The target is a putative bacterial endonuclease: MFYVYILKSEKDGNLYTGYTNNLKRRIEEHNSGKSTSTKLRKPFELIYYEAYKLREDATHREKMLKEHGRSLGGLKRRISKSLKS

The starting binder is a nanobody, numbered sequentially along its chain: QVQLVESGGGLVQPGGSLRLSCVASGFENFLKDMISMGWFRQAPGKEREGLSLISLGEEGRTSYSDSVKGRFTISRDNAKNTVYLQMNSLKPEDTAVYYCVAFVNGLGPDYDYWGQGTQVTVSS

The predicted pose of the binder on its target:
């Protein structure tokens, strides 16, 4: 299975999208804070994910969420209570 | 299409102050609460060091590295798409190229946008 996910940074409150075939490992990697992009923004909380059988469907969905604010805006409305918790 | 332009670098004496500015463009298709902007620096022979970030979302949360906390202050003007770094009590070890950065909607190098850098030199 291939996962498209949304994280929320506890430091800056911002949302981040990504894709992986191992969701638990990817979250742990981001929370290790070893990269320049994660050190000042950790910890990250998993808010939402979608699962796809095929990698290509997951990568297409990830691009839609990243590149089209309407797609992410619609998803944010569907998970609005999760974003607040 | 995202572009970041830094200004405000230069030569300053120890104990002095500088204010860096970064003007951003190209964010029209992104939600502000998906964008963090801030400052990194790189001294000769060292890796880039993260200094401070500010969210462009409504809350405008900030974070600082321990090396600059209390001396540097990040701020923003969302109407001008500009982020500032006020640097006080500068030390020779603050000498570096300072980069504006924007983290947009993702984690990893494909989602990081960097300015060209501005030199800050702290020397007597």
């Amino acid at each position: 299975m291939f996962y498209v996910y949304i994280l929320k940074s506890e430091k800056d409150g911002n949302l981040y999208t990504g894709y992986t075939n191992n969701l638990k490992r990817r979250i742990e990697e981001h929370n290790s804070g070893k990269s320049t992009s994660t050190k000042l923004r950790k910890p990250f909380e998993l808010i939402y994910y979608e699962a796809y059988k095929l990698r290509e469907d997951a990568t297409h969905r990830e691009k839609m969420l990243k590149e089209h604010g309407r797609s992410l805006g619609g998803l944010k409305r569907r998970i609005s209570k999760s974003l607040k918790s | 299409q995202v572009q970041l332009v830094e200004s405000g670098g230069g030569l300053v004496q120890p104990g002095g102050s500088l204010r860096l500015s970064c003007v951003a463009s190209g964010f029209e298709n992104f939600l502000k609460d998906m964008i963090s902007m801030g400052w990194f620096r790189q001294a000769p022979g060292k890796e880039r060091e993260g200094l401070s970030l500010i969210s462009l979302g409504e809350e405008g949360r900030t974070s600082y590295s321990d090396s600059v906390k209390g001396r540097f202050t990040i701020s923003r003007d969302n109407a001008k798409n500009t982020v500032y770094l006020q640097m006080n009590s500068l030390k020779p070890e603050d000498t570096a190229v300072y980069y504006c950065v924007a983290f947009v909607n993702g984690l990893g190098p494909d989602y990081d946008y960097w300015g060209q850098g501005t030199q800050v030199t702290v020397s007597s």

All structures and binding outcomes here are computed predictions, not measurements.

## Variant 1

Q: Does G106L raise, lower or preserve binding?

A: It lowers predicted binding. In the binder's CDR3, G106 lightly brushes target Y16, T17 and R41. Leucine yields no reliable pose, perhaps because a side chain has little room here. The starting design remains the incumbent.

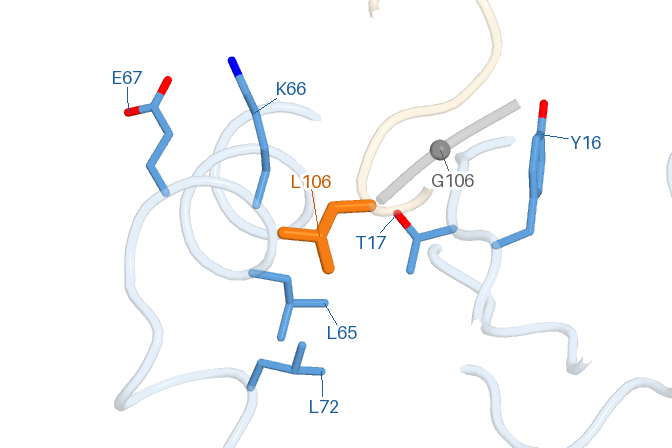
G106L near target Y16, T17 and K66, with the old residue gray, the new orange and the target's blue. Each close-up shows one of several predicted models, with close polar atoms joined by dashes; only those that persist from model to model count as bonds in the text.

## Variant 2

Q: Does N105H leave affinity intact?

A: No, predicted affinity drops sharply. CDR3's N105 hydrogen-bonds to the target backbone at T17, L65 and K66, and rests against K66. Histidine gives no dependable pose, suggesting that its ring cannot fit this network.

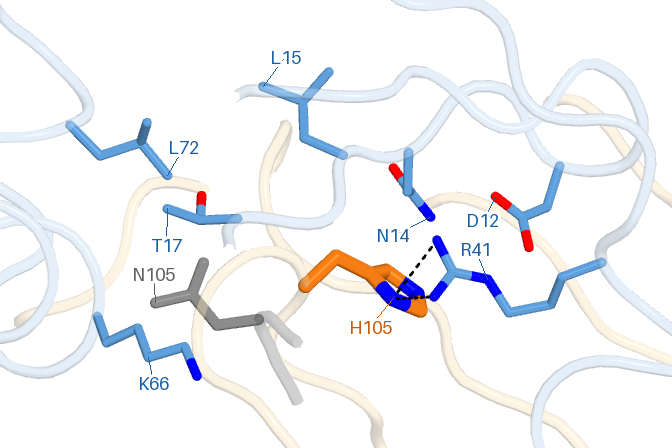
N105H with target L15, T17 and K66.

## Variant 3

Q: Do G57N and D110E together damage the interface?

A: No, predicted binding benefits, and this becomes the incumbent. CDR2's G57 has no lasting contact, whereas asparagine's amide hydrogen-bonds to target N14 and the D12 backbone. CDR3 position 110 has no stable contact with either side chain. G57N is the likelier contributor, but neither mutation is tested alone.

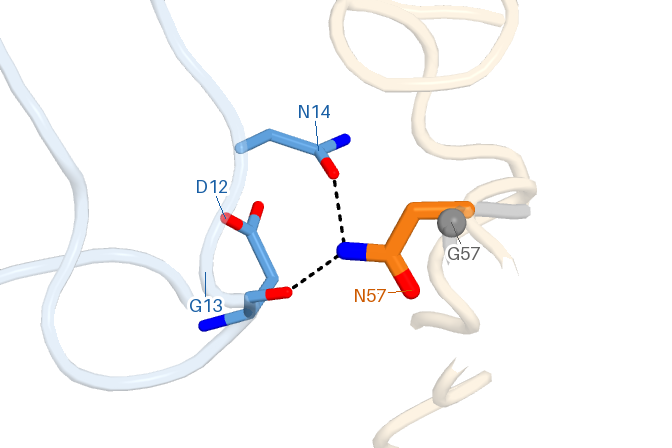
G57N with target D12, G13 and N14.

## Variant 4

Q: Does binding survive F103E intact?

A: No, modelled binding weakens greatly. CDR3's F103 lies against target S37 and R41. Glutamate might seem a good partner for arginine, yet no reliable pose emerges, so the site probably needs the ring's broad packing surface.

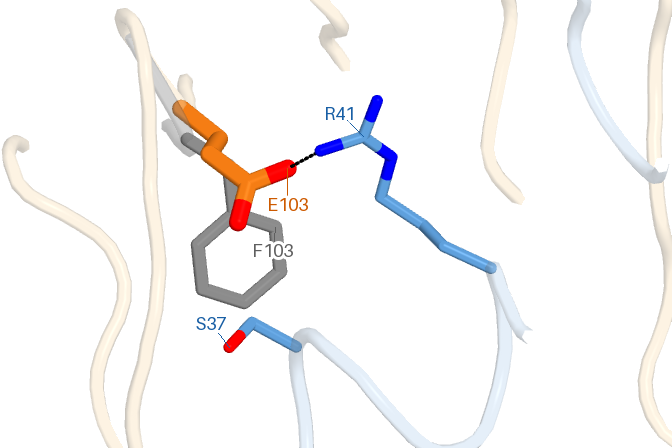
F103E with target S37 and R41.

## Variant 5

Q: Is F30I tolerated without loss of affinity?

A: Yes, predicted affinity even improves, and the incumbent takes on F30I. CDR1's F30 only grazes target K66, and isoleucine has no persistent contact. Elsewhere, binder F40 and L107 gain packing against target L40 and T38 respectively, and the binder's G108 backbone bonds to target S37. Binder M34 loses target L15, and binder S36 its bond to target Y16. The benefit appears indirect.

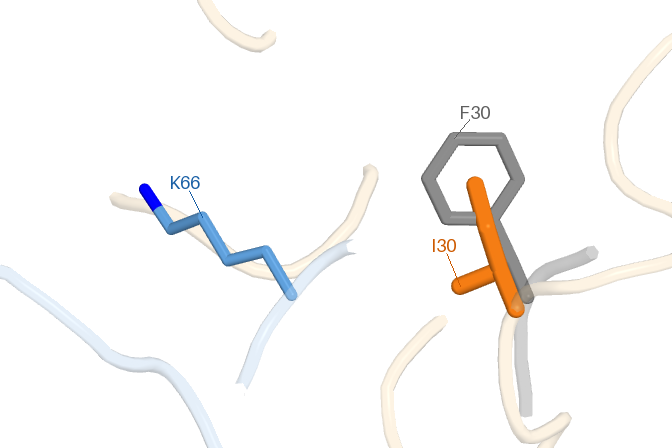
F30I with target K66.

## Variant 6

Q: If we make M34Q, do we lose affinity?

A: No, we gain predicted affinity, and M34Q joins the incumbent. Both side chains reach from CDR1 to target L72, glutamine offering similar length with a polar tip. Binder S55 gains a hydrogen bond to the target's D12 backbone, while binder N105 loses one to target T17. These contacts do not clearly explain the gain.

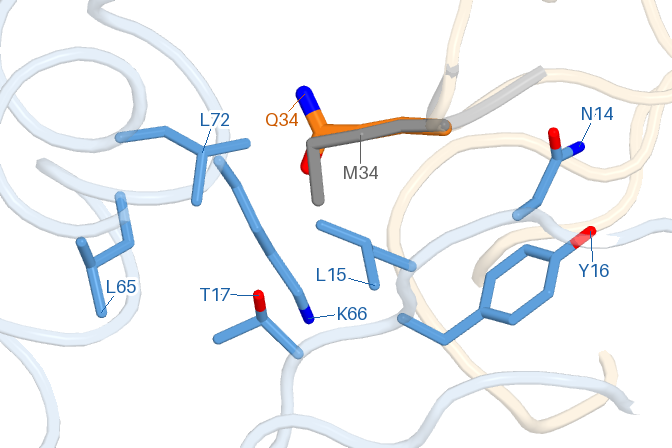
M34Q with target L15, K66 and L72.

## Variant 7

Q: Does N57H raise, lower or preserve binding?

A: It lowers predicted binding steeply. Binder N57 bonds to target D12 and N14, whereas the histidine variant cannot be placed with confidence. The ring may be too bulky for this turn of the target, which accommodates glycine and asparagine.

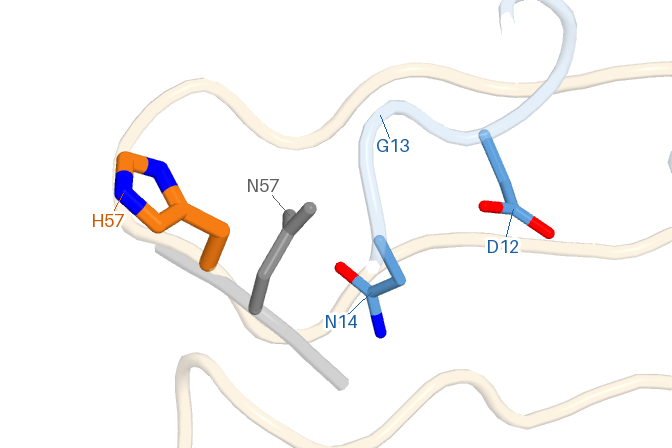
N57H with target D12, G13 and N14.

## Variant 8

Q: Does N29S leave affinity intact?

A: Yes, predicted affinity is about the same, and the incumbent stays. CDR1's N29 skims target E67, H68 and G69, and serine still skims E67 and G69. Such light contact probably contributes little with either small polar residue.

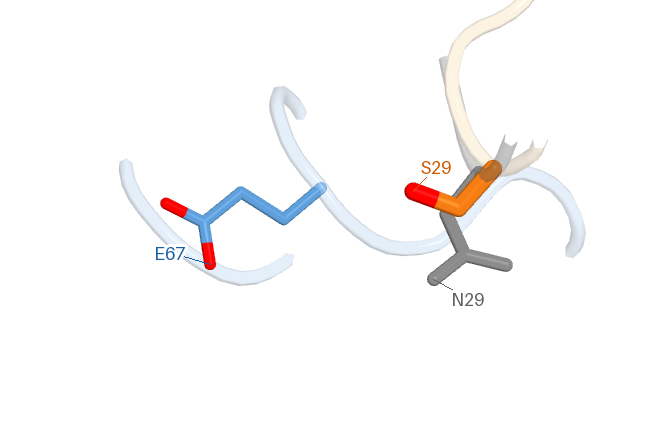
N29S with target E67.

## Variant 9

Q: Does Q34S damage the interface?

A: Yes, predicted binding suffers. Binder position 34 trades packing against target L72 for a hydrogen bond to the target's L15 backbone, and binder N29 gains a backbone bond with target G69. Reaching L72, as methionine and glutamine both do, seems worth more than these bonds.

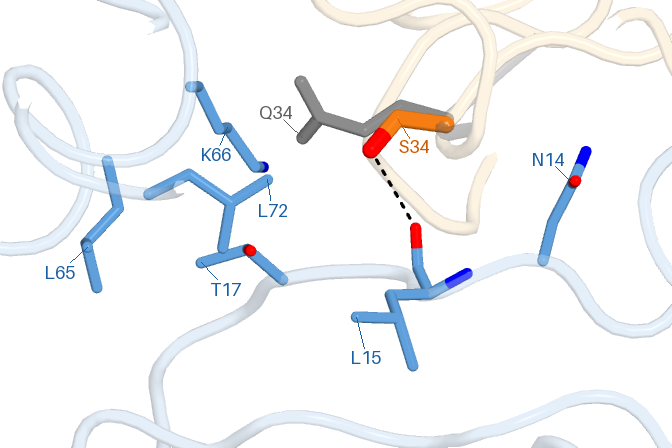
Q34S with target L15 and L72.

## Variant 10

Q: Does binding survive P109T intact?

A: No, computed binding weakens severely. CDR3's P109 makes only glancing contact with target S37, yet threonine leaves no trustworthy pose. That contact hardly explains the loss, but proline's rigid ring may hold the loop in shape.

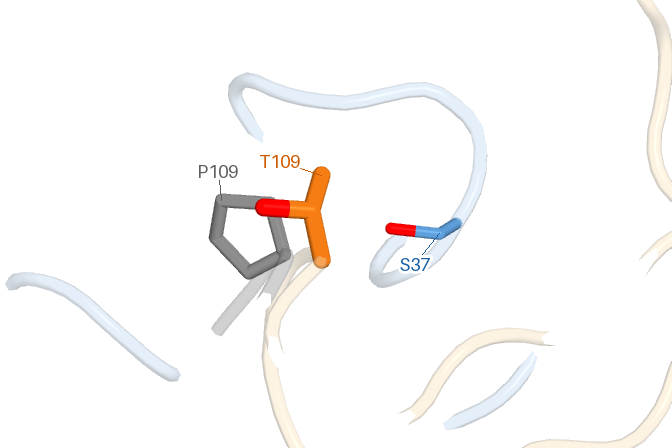
P109T with target S37.

## Variant 11

Q: Is G108Y tolerated without loss of affinity?

A: No, much of the predicted affinity is lost. In CDR3, the G108 backbone bonds to target S37. Tyrosine instead bonds to target R26 and lies against R26 and H30. Meanwhile, binder N105 loses its bonds to target T17 and K66, and binder L107 leaves target T38. The ring apparently makes its contacts by displacing its own loop.

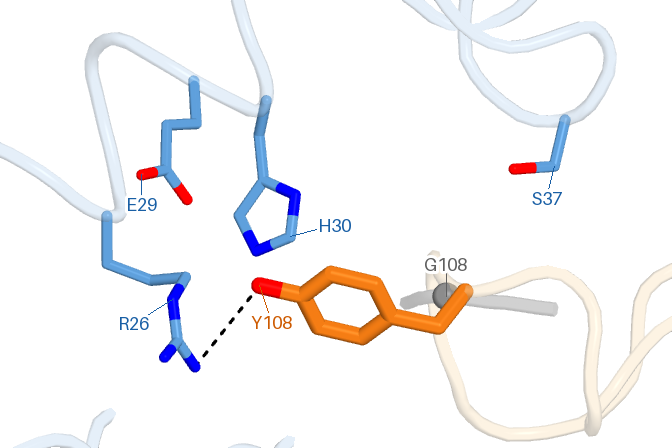
G108Y with target R26, H30 and S37.

## Variant 12

Q: If we make L107G, do we lose affinity?

A: Yes, predicted affinity falls a long way. CDR3's L107 nestles among target Y16, H30, T38 and F44, while glycine merely grazes target K66. Binder L31, D33 and F40 also lose contacts, and gains at binder S63, F103 and Y111 do not compensate. Leucine likely serves as a hydrophobic anchor in this largely aromatic patch.

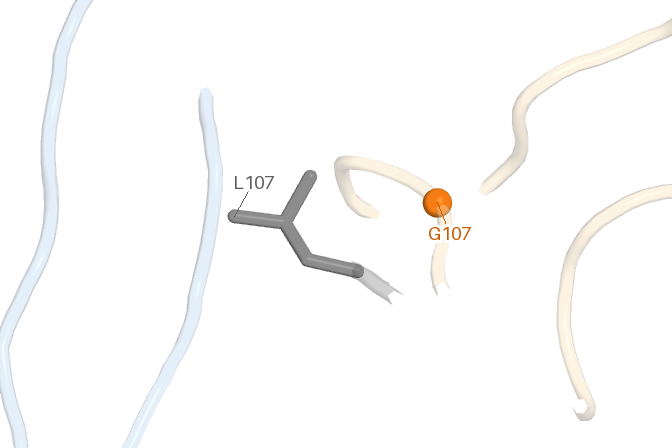
L107G, with the old binder laid onto the new pose and no target residue near enough to draw.

## Variant 13

Q: Does S55L raise, lower or preserve binding?

A: It greatly lowers predicted binding. CDR2's S55 sits against target D12, hydrogen-bonding to its backbone and to target N14. Leucine produces no convincing pose, plausibly because it removes the hydroxyl and crowds a polar site.

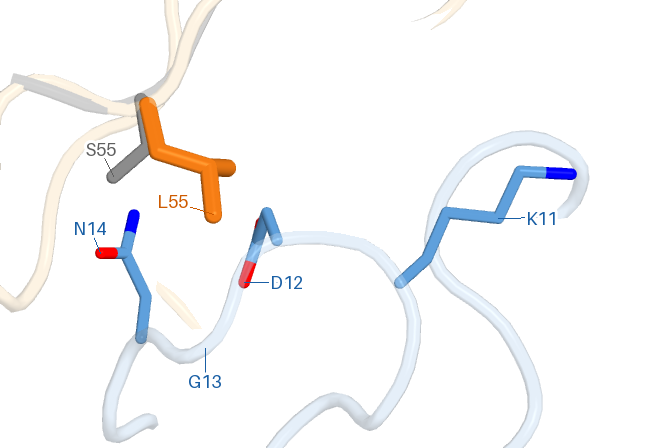
S55L laid onto the incumbent's pose, with target K11, D12, G13 and N14.

## Variant 14

Q: Does F103W leave affinity intact?

A: No, predicted affinity drops. Tryptophan keeps the packing against target S37 and R41, adds target L40 and bonds to the S37 backbone. Despite further gains near target K11 and D12, binder D33 and N105 lose their backbone pairing with target L15 and T17, and binder L31 leaves target L72. The larger ring may pry the binder from the target's strand.

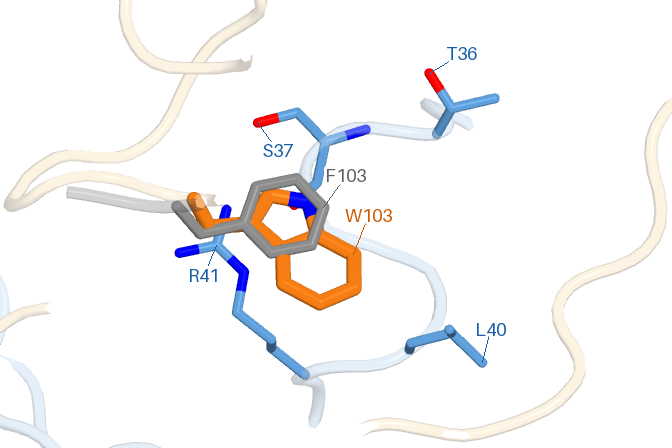
F103W with target S37, L40 and R41.

## Variant 15

Q: Do N105T and L107G together damage the interface?

A: Yes, predicted binding suffers badly, and no reliable pose remains. The pair replaces both the asparagine bonded to target T17 and K66 and the leucine seated by target Y16 and F44. L107G is very costly alone, so this variant cannot reveal threonine's share.

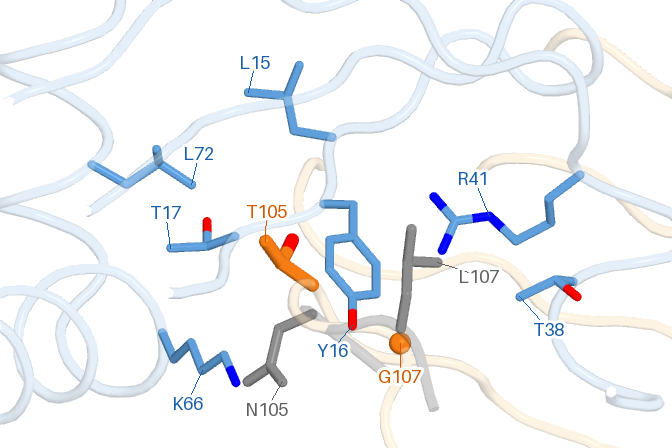
N105T and L107G with target Y16, T17, T38 and K66.

## Variant 16

Q: Does binding survive G106K intact?

A: No, modelled binding is far weaker. Glycine's light contacts give way to a backbone bond to target K66. Binder Q34 loses target L72, and binder S55 and N57 lose their bonds to the target's D12 backbone. Binder R61 also approaches the like-charged target K8. As with leucine, added bulk probably disturbs the fit, and lysine's charge may compound this near target R41 and K66.

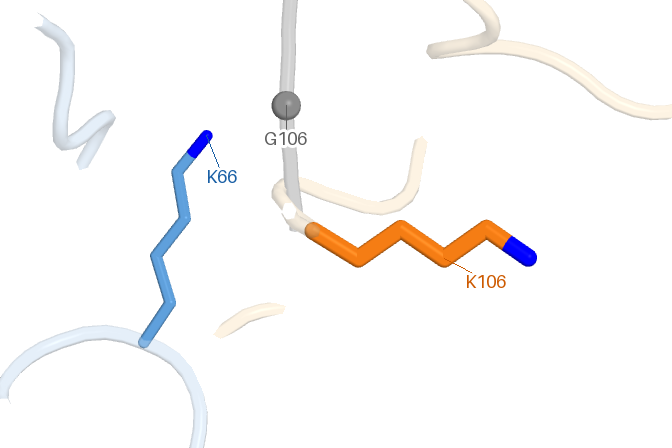
G106K with target K66, the old binder laid onto the new pose.

## Variant 17

Q: Is N105T alone tolerated without loss of affinity?

A: No, predicted affinity falls heavily. Threonine rests against target L15, giving up asparagine's bonds to target T17 and K66, and binder G108 loses its bond to target S37. Together with the histidine result, this suggests that the site depends on asparagine's particular shape and amide.

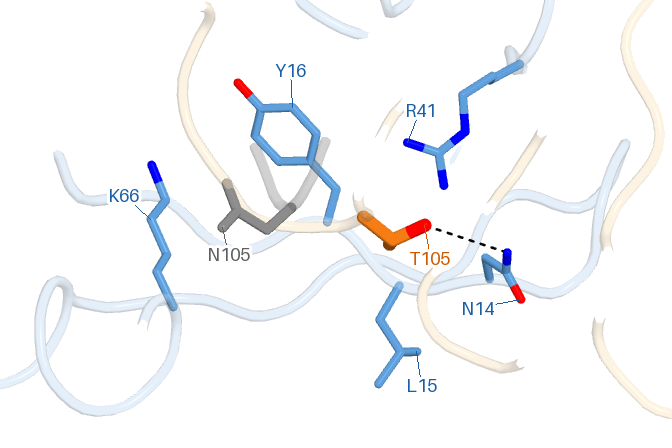
N105T with target L15, Y16 and K66.

## Variant 18

Q: If we make S36L, do we lose affinity?

A: Yes, computed affinity plunges. CDR1's S36 hydrogen-bonds to target D12 and N14, whereas leucine only presses against target D12 and R41. The pose shifts, and binder L31, D33 and F40 lose contacts, although binder S63 gains a bond. A small hydroxyl seems to suit this polar spot much better than a hydrophobic branch.

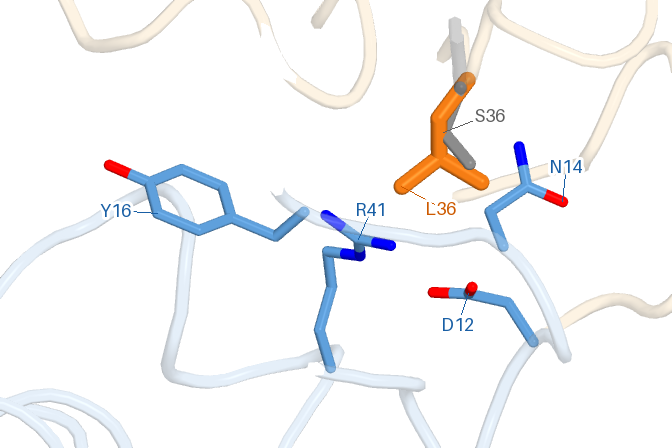
S36L with target D12, N14 and R41.

## Variant 19

Q: Does F103R raise, lower or preserve binding?

A: It lowers predicted binding sharply. Arginine retains packing against target S37 and R41 and bonds to the target's T36 backbone, but brings positive charge close to R41. Binder S36 and S55 lose bonds to target D12 and N14 respectively, and binder F40 leaves target L40. Repulsion may contribute, though glutamate's poor showing suggests a broader preference for a neutral ring.

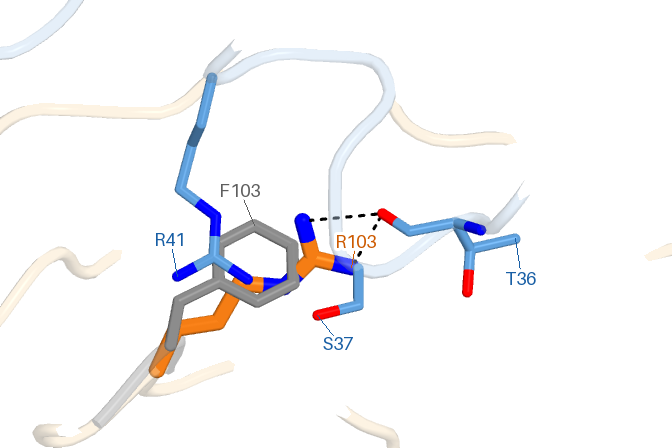
F103R with target T36, S37 and R41.

## The resulting design

The best design overall is variant 6, which carries F30I, M34Q, G57N and D110E and is predicted to bind far better than the start, with a confidently modelled interface: QVQLVESGGGLVQPGGSLRLSCVASGFENILKDQISMGWFRQAPGKEREGLSLISLNEEGRTSYSDSVKGRFTISRDNAKNTVYLQMNSLKPEDTAVYYCVAFVNGLGPEYDYWGQGTQVTVSS

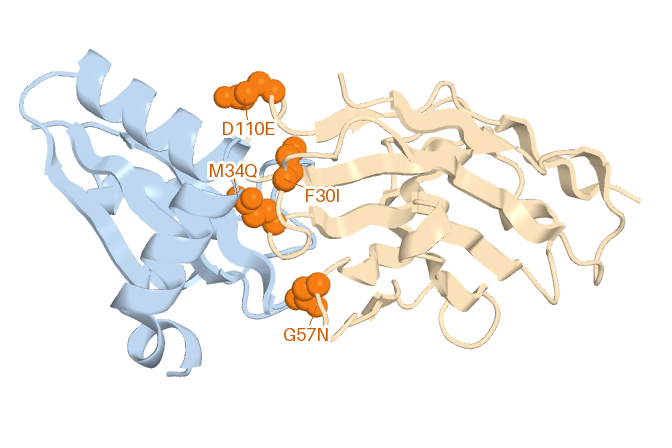
The whole final complex, with the target pale blue, the binder pale orange and the side chains changed by F30I, M34Q, G57N and D110E as orange spheres.

In CDR3, the predictions favor phenylalanine at 103 against target S37 and R41, asparagine at 105 bonding to the target backbone at T17 and K66, and leucine at 107 among target Y16, H30, T38 and F44. They also favor keeping the binder's G106, G108 and P109, probably for fit and loop shape.

Around target D12 and N14, they favor small hydrogen-bonding side chains: serine at binder positions 36 and 55, and asparagine at 57. Binder position 34 does best with glutamine, long enough to reach target L72. Isoleucine is preferred to phenylalanine at 30, while 29 accepts asparagine or serine.

The changes to avoid are added bulk at the small polar residues or the CDR3 glycines, charge or a larger ring at 103, and removal of the leucine at 107. New local contacts tend not to help when they cost the binder its backbone pairing with target L15 and T17.